Side-chain edits in a minibinder against a bacterial thioesterase

The target was a bacterial thioesterase with the sequence: MDALGHVNNATYFTYFEQARVAWLERLAGSGGHLSPDAGSGPVVVTASCEFRLPITYPATLTVAVLAAPPGRSSIDTCYRLVDAGDQRLYALGAARMVWVDRRSGRSTPLPAGLREALPGAG

The starting design was a 74-residue minibinder with the sequence: GKIEIEPRFVDYKNLNEEQKKQARKLRNKLAKKYKKWKKSGGSLQALYIIFQEIDKLFKEVFGKPPFEVTIRVQ

Here is the predicted structure of the unmutated complex.
């Protein structure tokens, strides 16, 4: 919270991240691909936010997540952050994540189960 | 502040076969809109319009968005 009672701009990325994690857990629920013990997993390589309005505490927010058709090892996601009550637009966001082999650090193909759950995968 | 998160989504596993066909068609429509959006420069304003359109379609068919979370900030 800044001196004017507003959410810090950096915190908007935390809201996007929380939505992204929940979304991935939903997609990967039977696959275990998000486990720390998995041999590969996602790494966020870019993230951006277009700040439209300040958020004042307290707030109830809605974050929508949309995914692009995946690349071989990548998923582009976009975020809409609005007020849950009056739907005013606080921010739009984007992030790219890449699936990497945890041992080597090299990119790997998305797990097949995850790919099948994404739009345009067929 | 403390953050509490509550996801809302269409649970594909609980859909009957007709609903699964509808969900697949809507997801494919999203994929086409997204590809066109990327080719046209990928503006976030244009993306907001795509969010509104897809959200409306899912709510009309399923009463729920494709995926969203509610976050309470105190």
């Amino acid at each position: 919270m800044d001196a004017l009672g507003h959410v810090n701009n950096a915190t908007y990325f935390t809201y996007f991240e929380q939505a992204r994690v929940a979304w991935l857990e939903r997609l990967a629920g039977s696959g275990g691909h998000l486990s720390p013990d998995a041999g590969s997993g996602p790494v966020v390589v870019t993230a951006s936010c277009e700040f439209r309005l300040p958020i004042t505490y307290p707030a109830t927010l809605t974050v929508a997540v949309l995914a692009a058709p995946p690349g071989r090892s990548s998923i582009d996601t976009c975020y809409r952050l609005v007020d849950a009550g009056d739907q005013r637009l606080y921010a739009l966001g984007a992030a790219r994540m890449v699936w990497v082999d945890r041992r080597s650090g090299r990119s790997t193909p998305l797990p097949a189960g995850l790919r099948e759950a994404l739009p345009g995968a067929g | 502040g403390k953050i509490e998160i509550e996801p809302r989504f269409v649970d594909y596993k609980n859909l009957n076969e007709e609903q699964k066909k509808q969900a697949r068609k809507l997801r494919n429509k999203l994929a086409k809109k997204y590809k066109k959006w990327k080719k046209s420069g990928g503006s976030l304003q244009a993306l907001y319009i795509i969010f509104q359109e897809i959200d409306k379609l899912f709510k009309e068919v399923f009463g729920k968005p494709p995926f969203e979370v509610t976050i309470r900030v105190q």

Every structure and outcome described here was a computed prediction rather than a laboratory measurement.

The first variant, F9K/F67L, was predicted to bind less strongly than the starting design. Binder F67 had rested against target A22, W23, R26 and V65, with a backbone hydrogen bond to V65, whereas leucine reached only W23 and R26. Binder K9 gained a backbone hydrogen bond to target R26, but binder D11 lost its salt bridge to that arginine. The poorer fit at position 67 was a plausible cause. The starting design remained the template, the best design so far and the basis for the next edits.

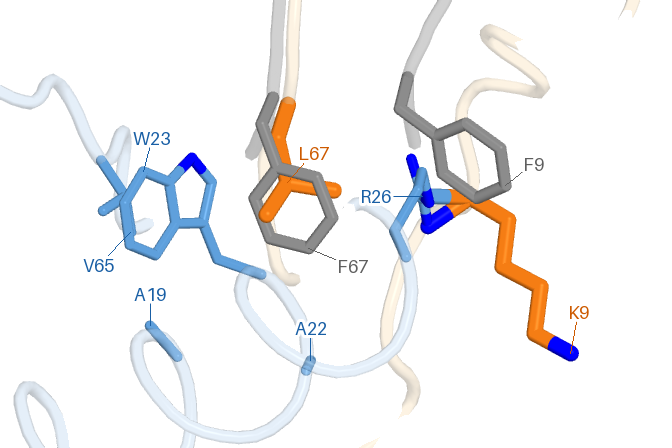
F67L and F9K are shown with old side chains in gray, new ones in orange, and target A19, A22, W23, R26 and V65 in blue. These views use one predicted model apiece and draw its polar contacts as dashes; some don't hold up in repeat predictions, and the text doesn't count them.

R27I/Y48F appeared to hurt predicted binding. In the binder's first helix, R27 had donated a hydrogen bond to the backbone of target A117, which the isoleucine side chain, lying against target P119, could not do. In the second helix, F48 left target R80 and L89 for E50, C78, G93 and A94, keeping L92, while binder F51 lost target Y79 and R80. The new contacts apparently did not repay these losses.

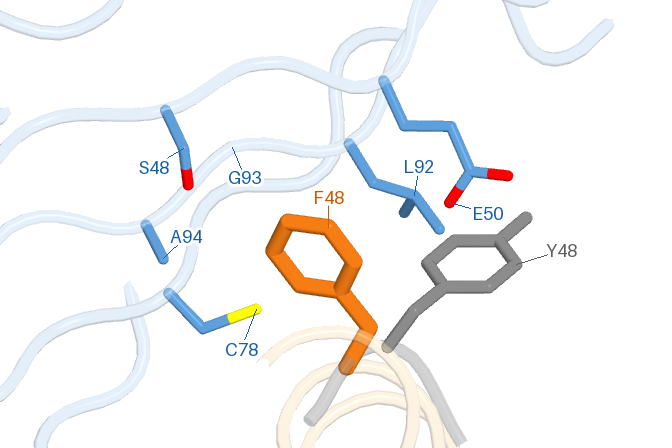
Y48F is shown near target E50, C78, L92, G93 and A94, with the old binder laid onto the new pose.

Following F51W/V73Y, the binder was expected to bind more weakly. Tryptophan covered the same target patch as F51, A64 to L66 and C78 to R80, so its larger ring found no new partner. Near the end of the binder's second strand, Y73 kept target Y15 and Y57 but lost L61, and the salt bridge from binder D11 also disappeared. Extra bulk may have fitted poorly at either site.

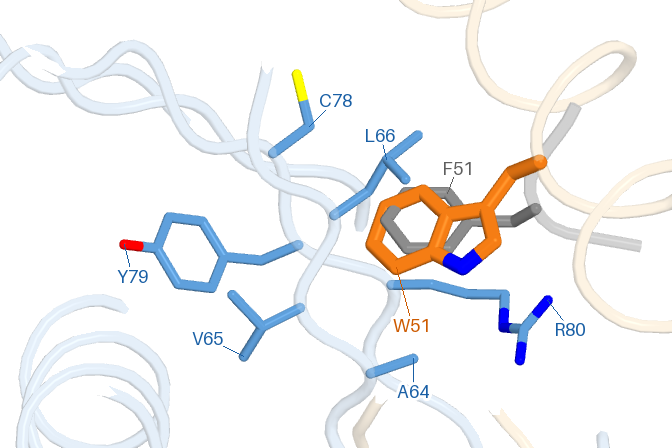
F51W is shown against target A64, V65, L66, C78, Y79 and R80.

I3A/I71V on the binder brought predicted binding down relative to the template. Binder I3 had lain against Y15 and Q18 on a target helix, but alanine only grazed Q18. Binder V71 retained target Y15 and the backbone hydrogen bond with target L61, while binder D11 again lost its salt bridge. Both edits removed nonpolar surface beside target Y15, suggesting that this ring needed fuller cover.

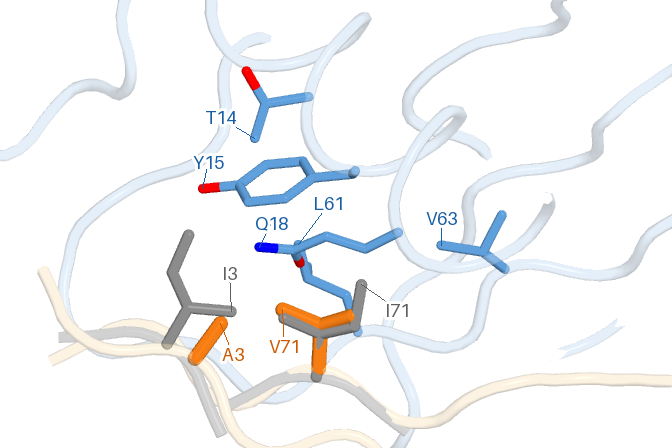
I71V and I3A are shown beside target T14, Y15, Q18, L61 and V63.

The L44P/I71L variant was predicted to bind far more strongly than the template. Binder L71 kept the contacts of isoleucine and also reached target V63, perhaps because leucine branches farther from the backbone. Binder P44 stayed against target E50 but gave up target L92, which binder F51 now touched. Binder K38 no longer sat near the like charge of target R96, and the binder's D11 salt bridge was lost, so that bridge was evidently dispensable. The credit could not be divided from this variant alone, and both edits entered the template.

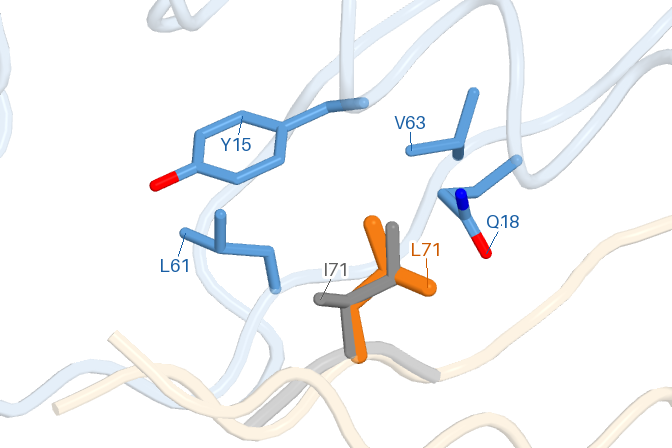
I71L is shown among target Y15, Q18, L61 and V63.

L71I/R72K appeared to hurt modelled binding badly. Restoring isoleucine at binder position 71 removed the contact with target V63, while lysine at 72, like arginine, merely brushed target A59 and T60. This pointed to the reach of L71 as important, although an effect of R72K could not be excluded.

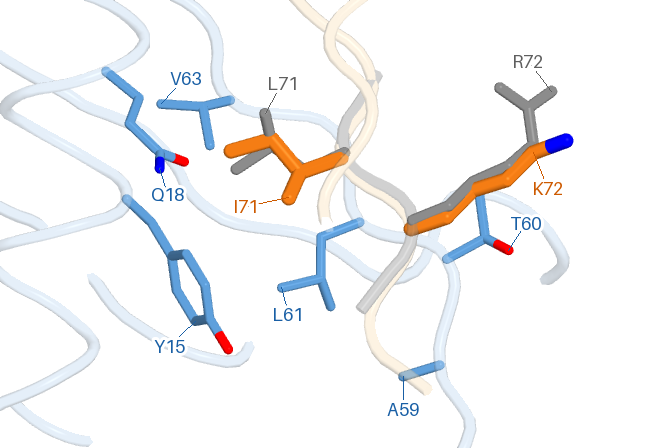
L71I and R72K are shown with target Y15, A59, T60, L61 and V63.

Following L71Y/Q74F, predicted binding was much weaker. Binder Y71 touched target Y15, L61 and V63 and formed a hydrogen bond to the Y15 backbone, and binder F74 settled against target P58. Farther away, however, binder A31, W37 and F51 lost target P69, C78 and L92, respectively. Accommodating the new rings may have shifted the binder's helices, at a cost greater than the local gain.

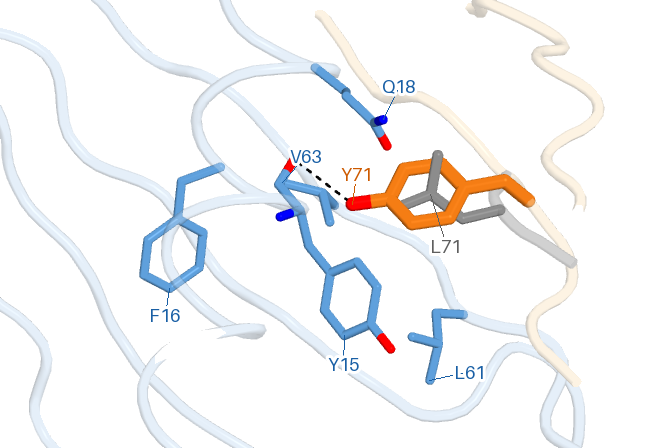
L71Y is shown among target Y15, F16, Q18, L61 and V63.

P7L/P44L on the binder left computed binding about level, and the template was retained. Binder L7 reached target A22 and R26, where proline had only skimmed R26, and binder L44 added target R52 and L92 to E50. Meanwhile binder W37, E68 and V69 lost their packing against target C78, A64 and V63, respectively. Proline at 44 thus seemed inessential, unless P7L had compensated for its removal.

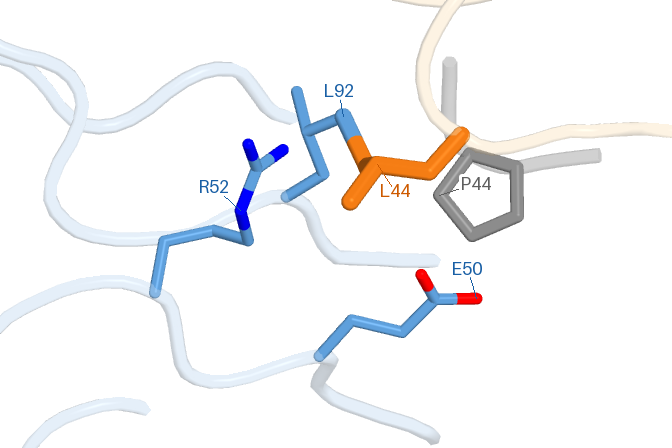
P44L is shown beside target E50, R52 and L92.

The F9L/K35L variant was predicted to bind far less strongly than the template. Binder L9 still lay against target R26, and binder L35 just grazed target P69, where lysine had had no steady partner. Binder K38 even gained a salt bridge with target D76. The contacts did not explain the loss, though an aromatic ring can interact with arginine in ways that leucine cannot.

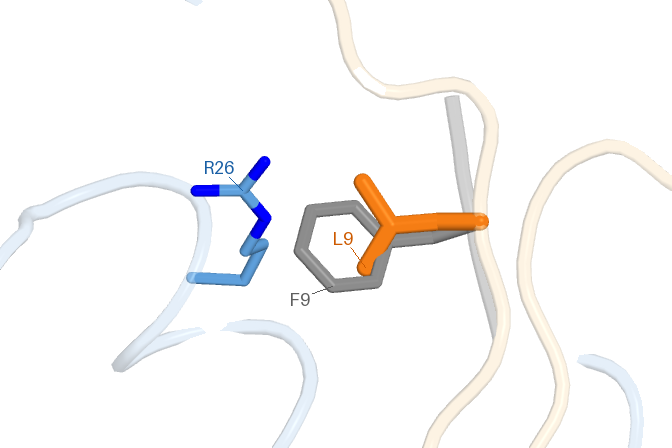
F9L is shown next to target R26.

F67A/V73I appeared to do large harm to predicted binding. Binder A67 kept the backbone hydrogen bond with target V65 but lost all the packing of the ring against target A22, W23, R26 and V65, and binder E68 lost target A64. Binder I73 matched the contacts of valine with target Y15, Y57, A59 and L61. The missing ring was therefore the likelier cause, and a new contact between binder F9 and target W23 did not rescue the variant.

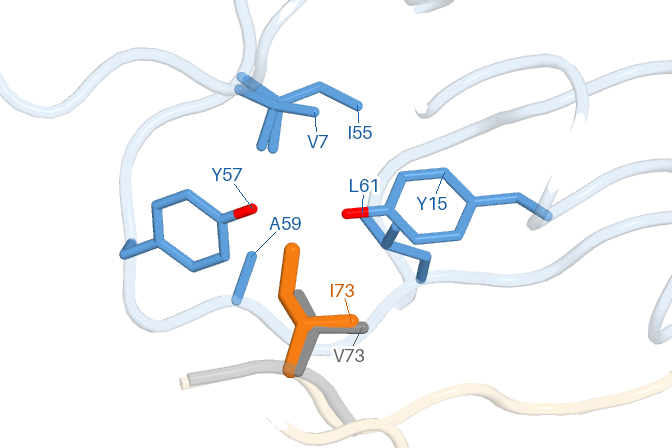
V73I is shown among target V7, Y15, I55, Y57, A59 and L61.

Following Y34E/K35M, the binder was expected to bind much more weakly. Binder Y34 had touched target A68 and formed a hydrogen bond to target D76. Glutamate kept the former contact but put a negative charge near the aspartate, while binder position 35 remained without a steady partner. Repulsion may have unsettled the first helix, since binder R27 also lost its hydrogen bond to target A117 and binder L30 left target L66.

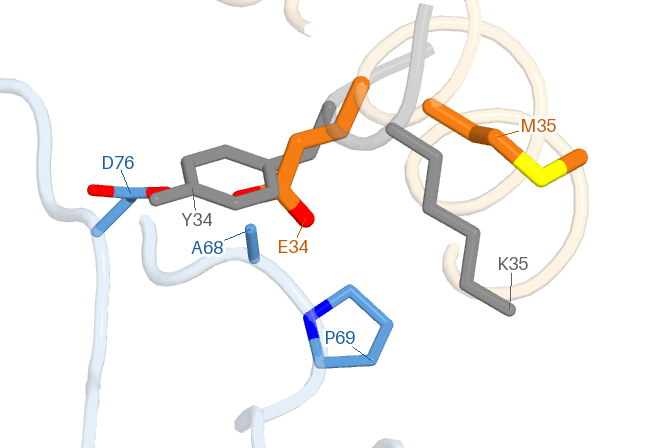
Y34E and K35M are shown near target A68, P69 and D76, with the old binder laid onto the new pose.

R27K/E68K on the binder sent predicted binding sharply down. In the template, binder R27 engaged target A117 and P119, and binder E68 lay across target T62 and A64. The variant could not be placed reliably on the target, so its contacts could not show whether the shorter side chain at 27 or the reversed charge at 68 mattered more.

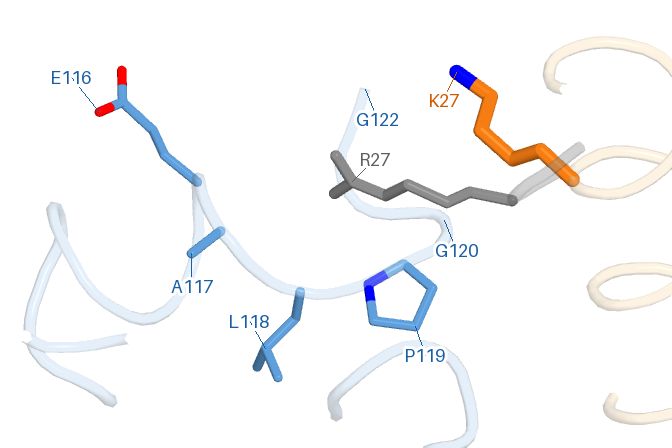
R27K is shown with target E116, A117, L118, P119, G120 and G122.

The Y48N/V73I variant was predicted to bind more strongly than the template. Binder Y48 had leaned on target R80, L89 and L92, and the smaller asparagine kept L92 while forming a hydrogen bond to R80. That arginine exchanged its hydrogen bond with binder Q52 for simple packing and lost a salt bridge with binder D55, while binder F51 gained target V65. Binder I73 again had the same partners as valine. A compact polar group may have suited target R80, though better filling by I73 was also possible. Both edits were carried into the template.

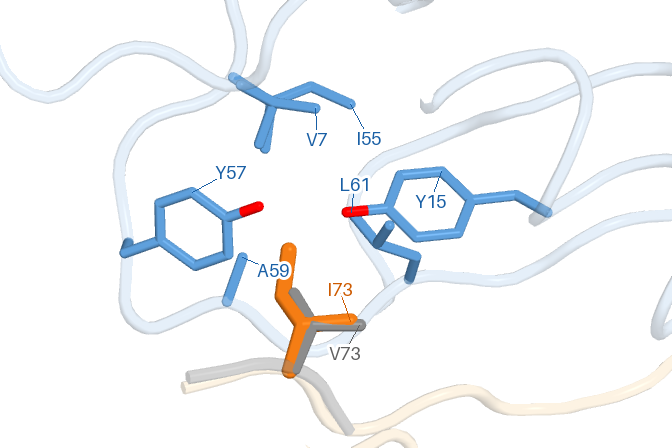
V73I is shown with target V7, Y15, I55, Y57, A59 and L61 around it.

I54V/E68T appeared to hurt computed binding severely. Binder V54 now rested on target L66, which isoleucine had hardly reached, and binder T68 kept target T62 and A64. Binder L30 lost target L66 and binder Q52 lost target R80, but binder Y34 and K38 gained contacts. These mixed changes gave no clear account of so large a decline.

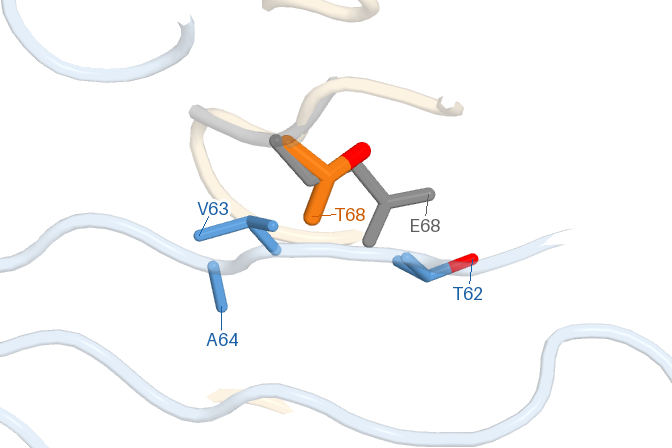
E68T is shown over target T62, V63 and A64.

Following E4T/F58S, predicted binding was much weaker. Neither binder position had a steady target contact before or after, so the interface offered no explanation. Replacing a large hydrophobic residue of the second helix with serine may have weakened the binder's own fold.

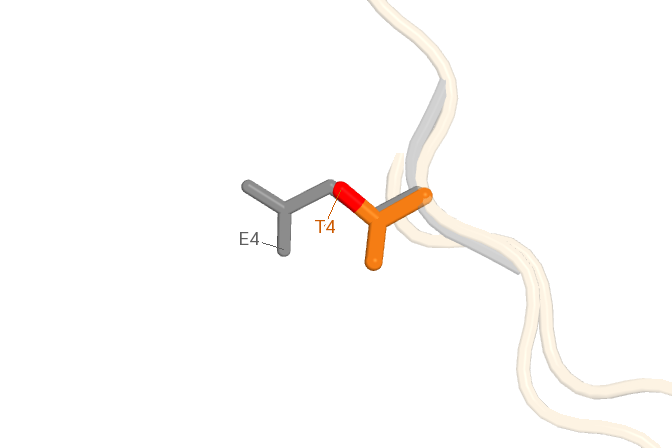
E4T is shown with no target residue close enough to be drawn.

K35R/V61L on the binder lowered predicted binding relative to the template. Binder R35 made fuller contact with target P69 than lysine had, and binder position 61 still had no steady target partner. Binder A31 gained target P119, binder Y34 gained target C78, and binder K38 formed a salt bridge with target D76. These additions left the decline unexplained.

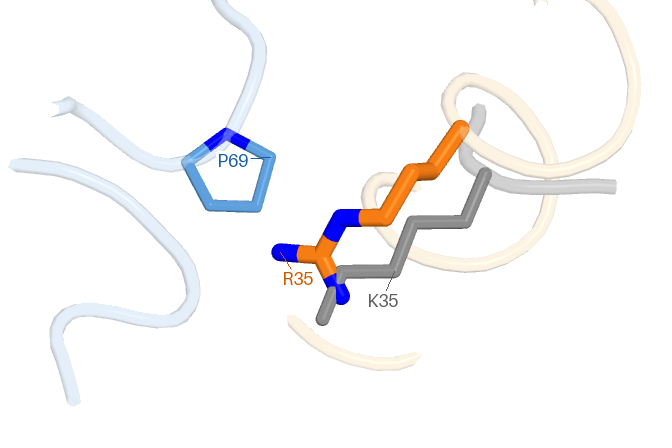
K35R is shown next to target P69.

The L47K/Q52L variant was expected to bind far less strongly than the template. Binder position 47 still touched target C78, and position 52 still touched target R80, but the chemistry had changed: a charge now met a largely nonpolar cysteine, and a hydrocarbon met an arginine. Binder W37 lost target C78, binder F51 lost target L92, and binder K38 approached the like charge of target R96. Either mismatch could have disturbed the seating of the helices.

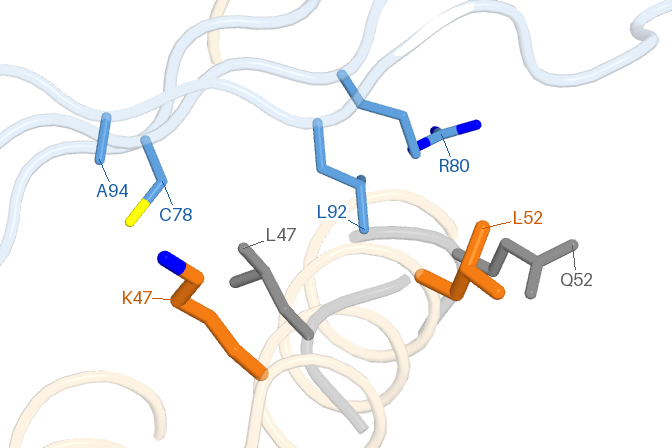
L47K and Q52L are shown with target C78, R80, L92 and A94.

L30K/V69N appeared to hurt modelled binding greatly. Binder K30 stayed against target L66, placing a charged residue on a hydrophobic one. Binder N69 kept target A19 and added a hydrogen bond to its backbone, but lost valine's side-chain contact with target V63 while preserving the backbone pairing. Binder F51 also lost target L92. Drawing polar groups out of water into these sites probably cost more than the new bond returned.

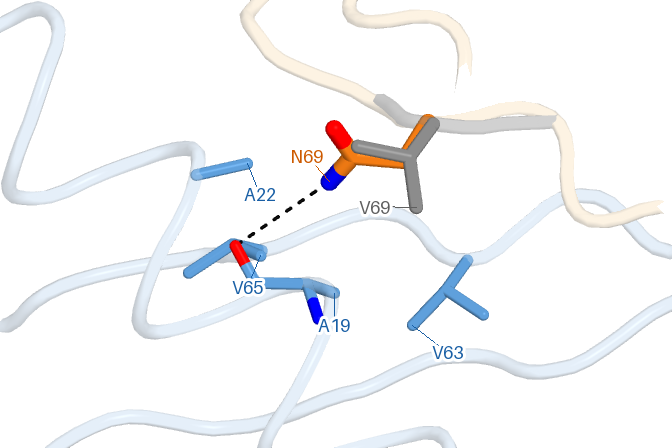
V69N is shown among target A19, A22, V63 and V65.

Following I54T/V69T, the binder was predicted to bind more weakly. Although threonine resembles valine in shape, binder T69 also lost the packing against target V63, keeping the backbone bond and target A19. Binder T54 moved into fuller contact with target L66, while binder L30 and Q52 lost target L66 and R80, as in the I54V variant. Either added polarity at 69 or reduced bulk at 54 could have been responsible.

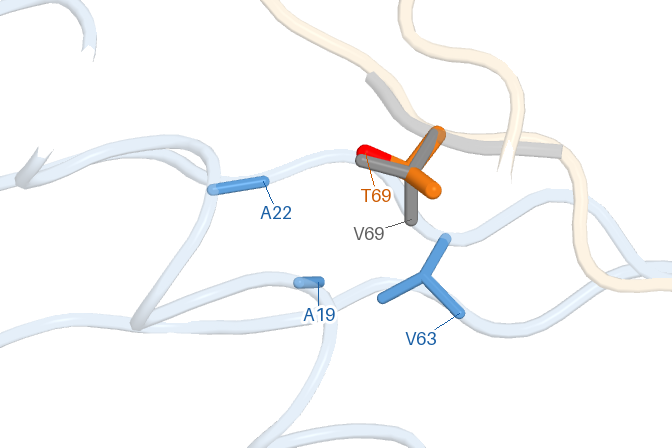
V69T is shown beside target A19, A22 and V63.

The best design overall carried L44P/Y48N/I71L/V73I. It had a confidently modelled interface and was predicted to bind far more strongly than the starting design.

Its sequence was: GKIEIEPRFVDYKNLNEEQKKQARKLRNKLAKKYKKWKKSGGSPQALNIIFQEIDKLFKEVFGKPPFEVTLRIQ

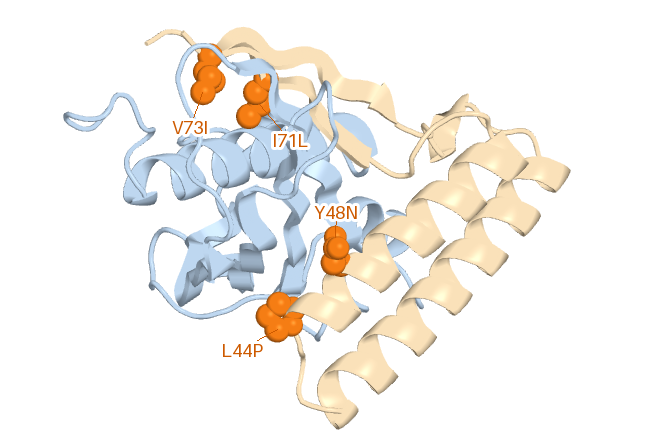
The whole final complex is shown with the target in pale blue, the binder in pale orange, and side chains that differ from the start as orange spheres.

The predictions favored a binder whose second strand paired, through the backbones of positions 67, 69, 71 and 73, with target V65, V63, L61 and A59. Hydrophobic side chains of suitable shape completed that pairing: phenylalanine at 67 against target A22, W23 and R26, valine at 69 between target A19 and V63, leucine at 71 spanning target Y15 and V63, and isoleucine or valine at 73. On the first strand, the preferred designs retained binder I3 against target Y15 and binder F9 against target R26.

In the helices, the predictions favored binder F51 spread across the target's sheet, nonpolar binder L30 and L47 on target L66 and C78, and binder Y34 beside target A68. Binder R27 and N48 supplied hydrogen bonds to target A117 and R80, while position 44 seemed to accept proline or leucine. Because the edits came in pairs, these individual preferences remained inferences. The changes to avoid appeared to be shrinking binder F67 or F58, placing larger rings at binder positions 51, 71 or 73, putting polar groups on nonpolar patches, and bringing a negative charge near target D76.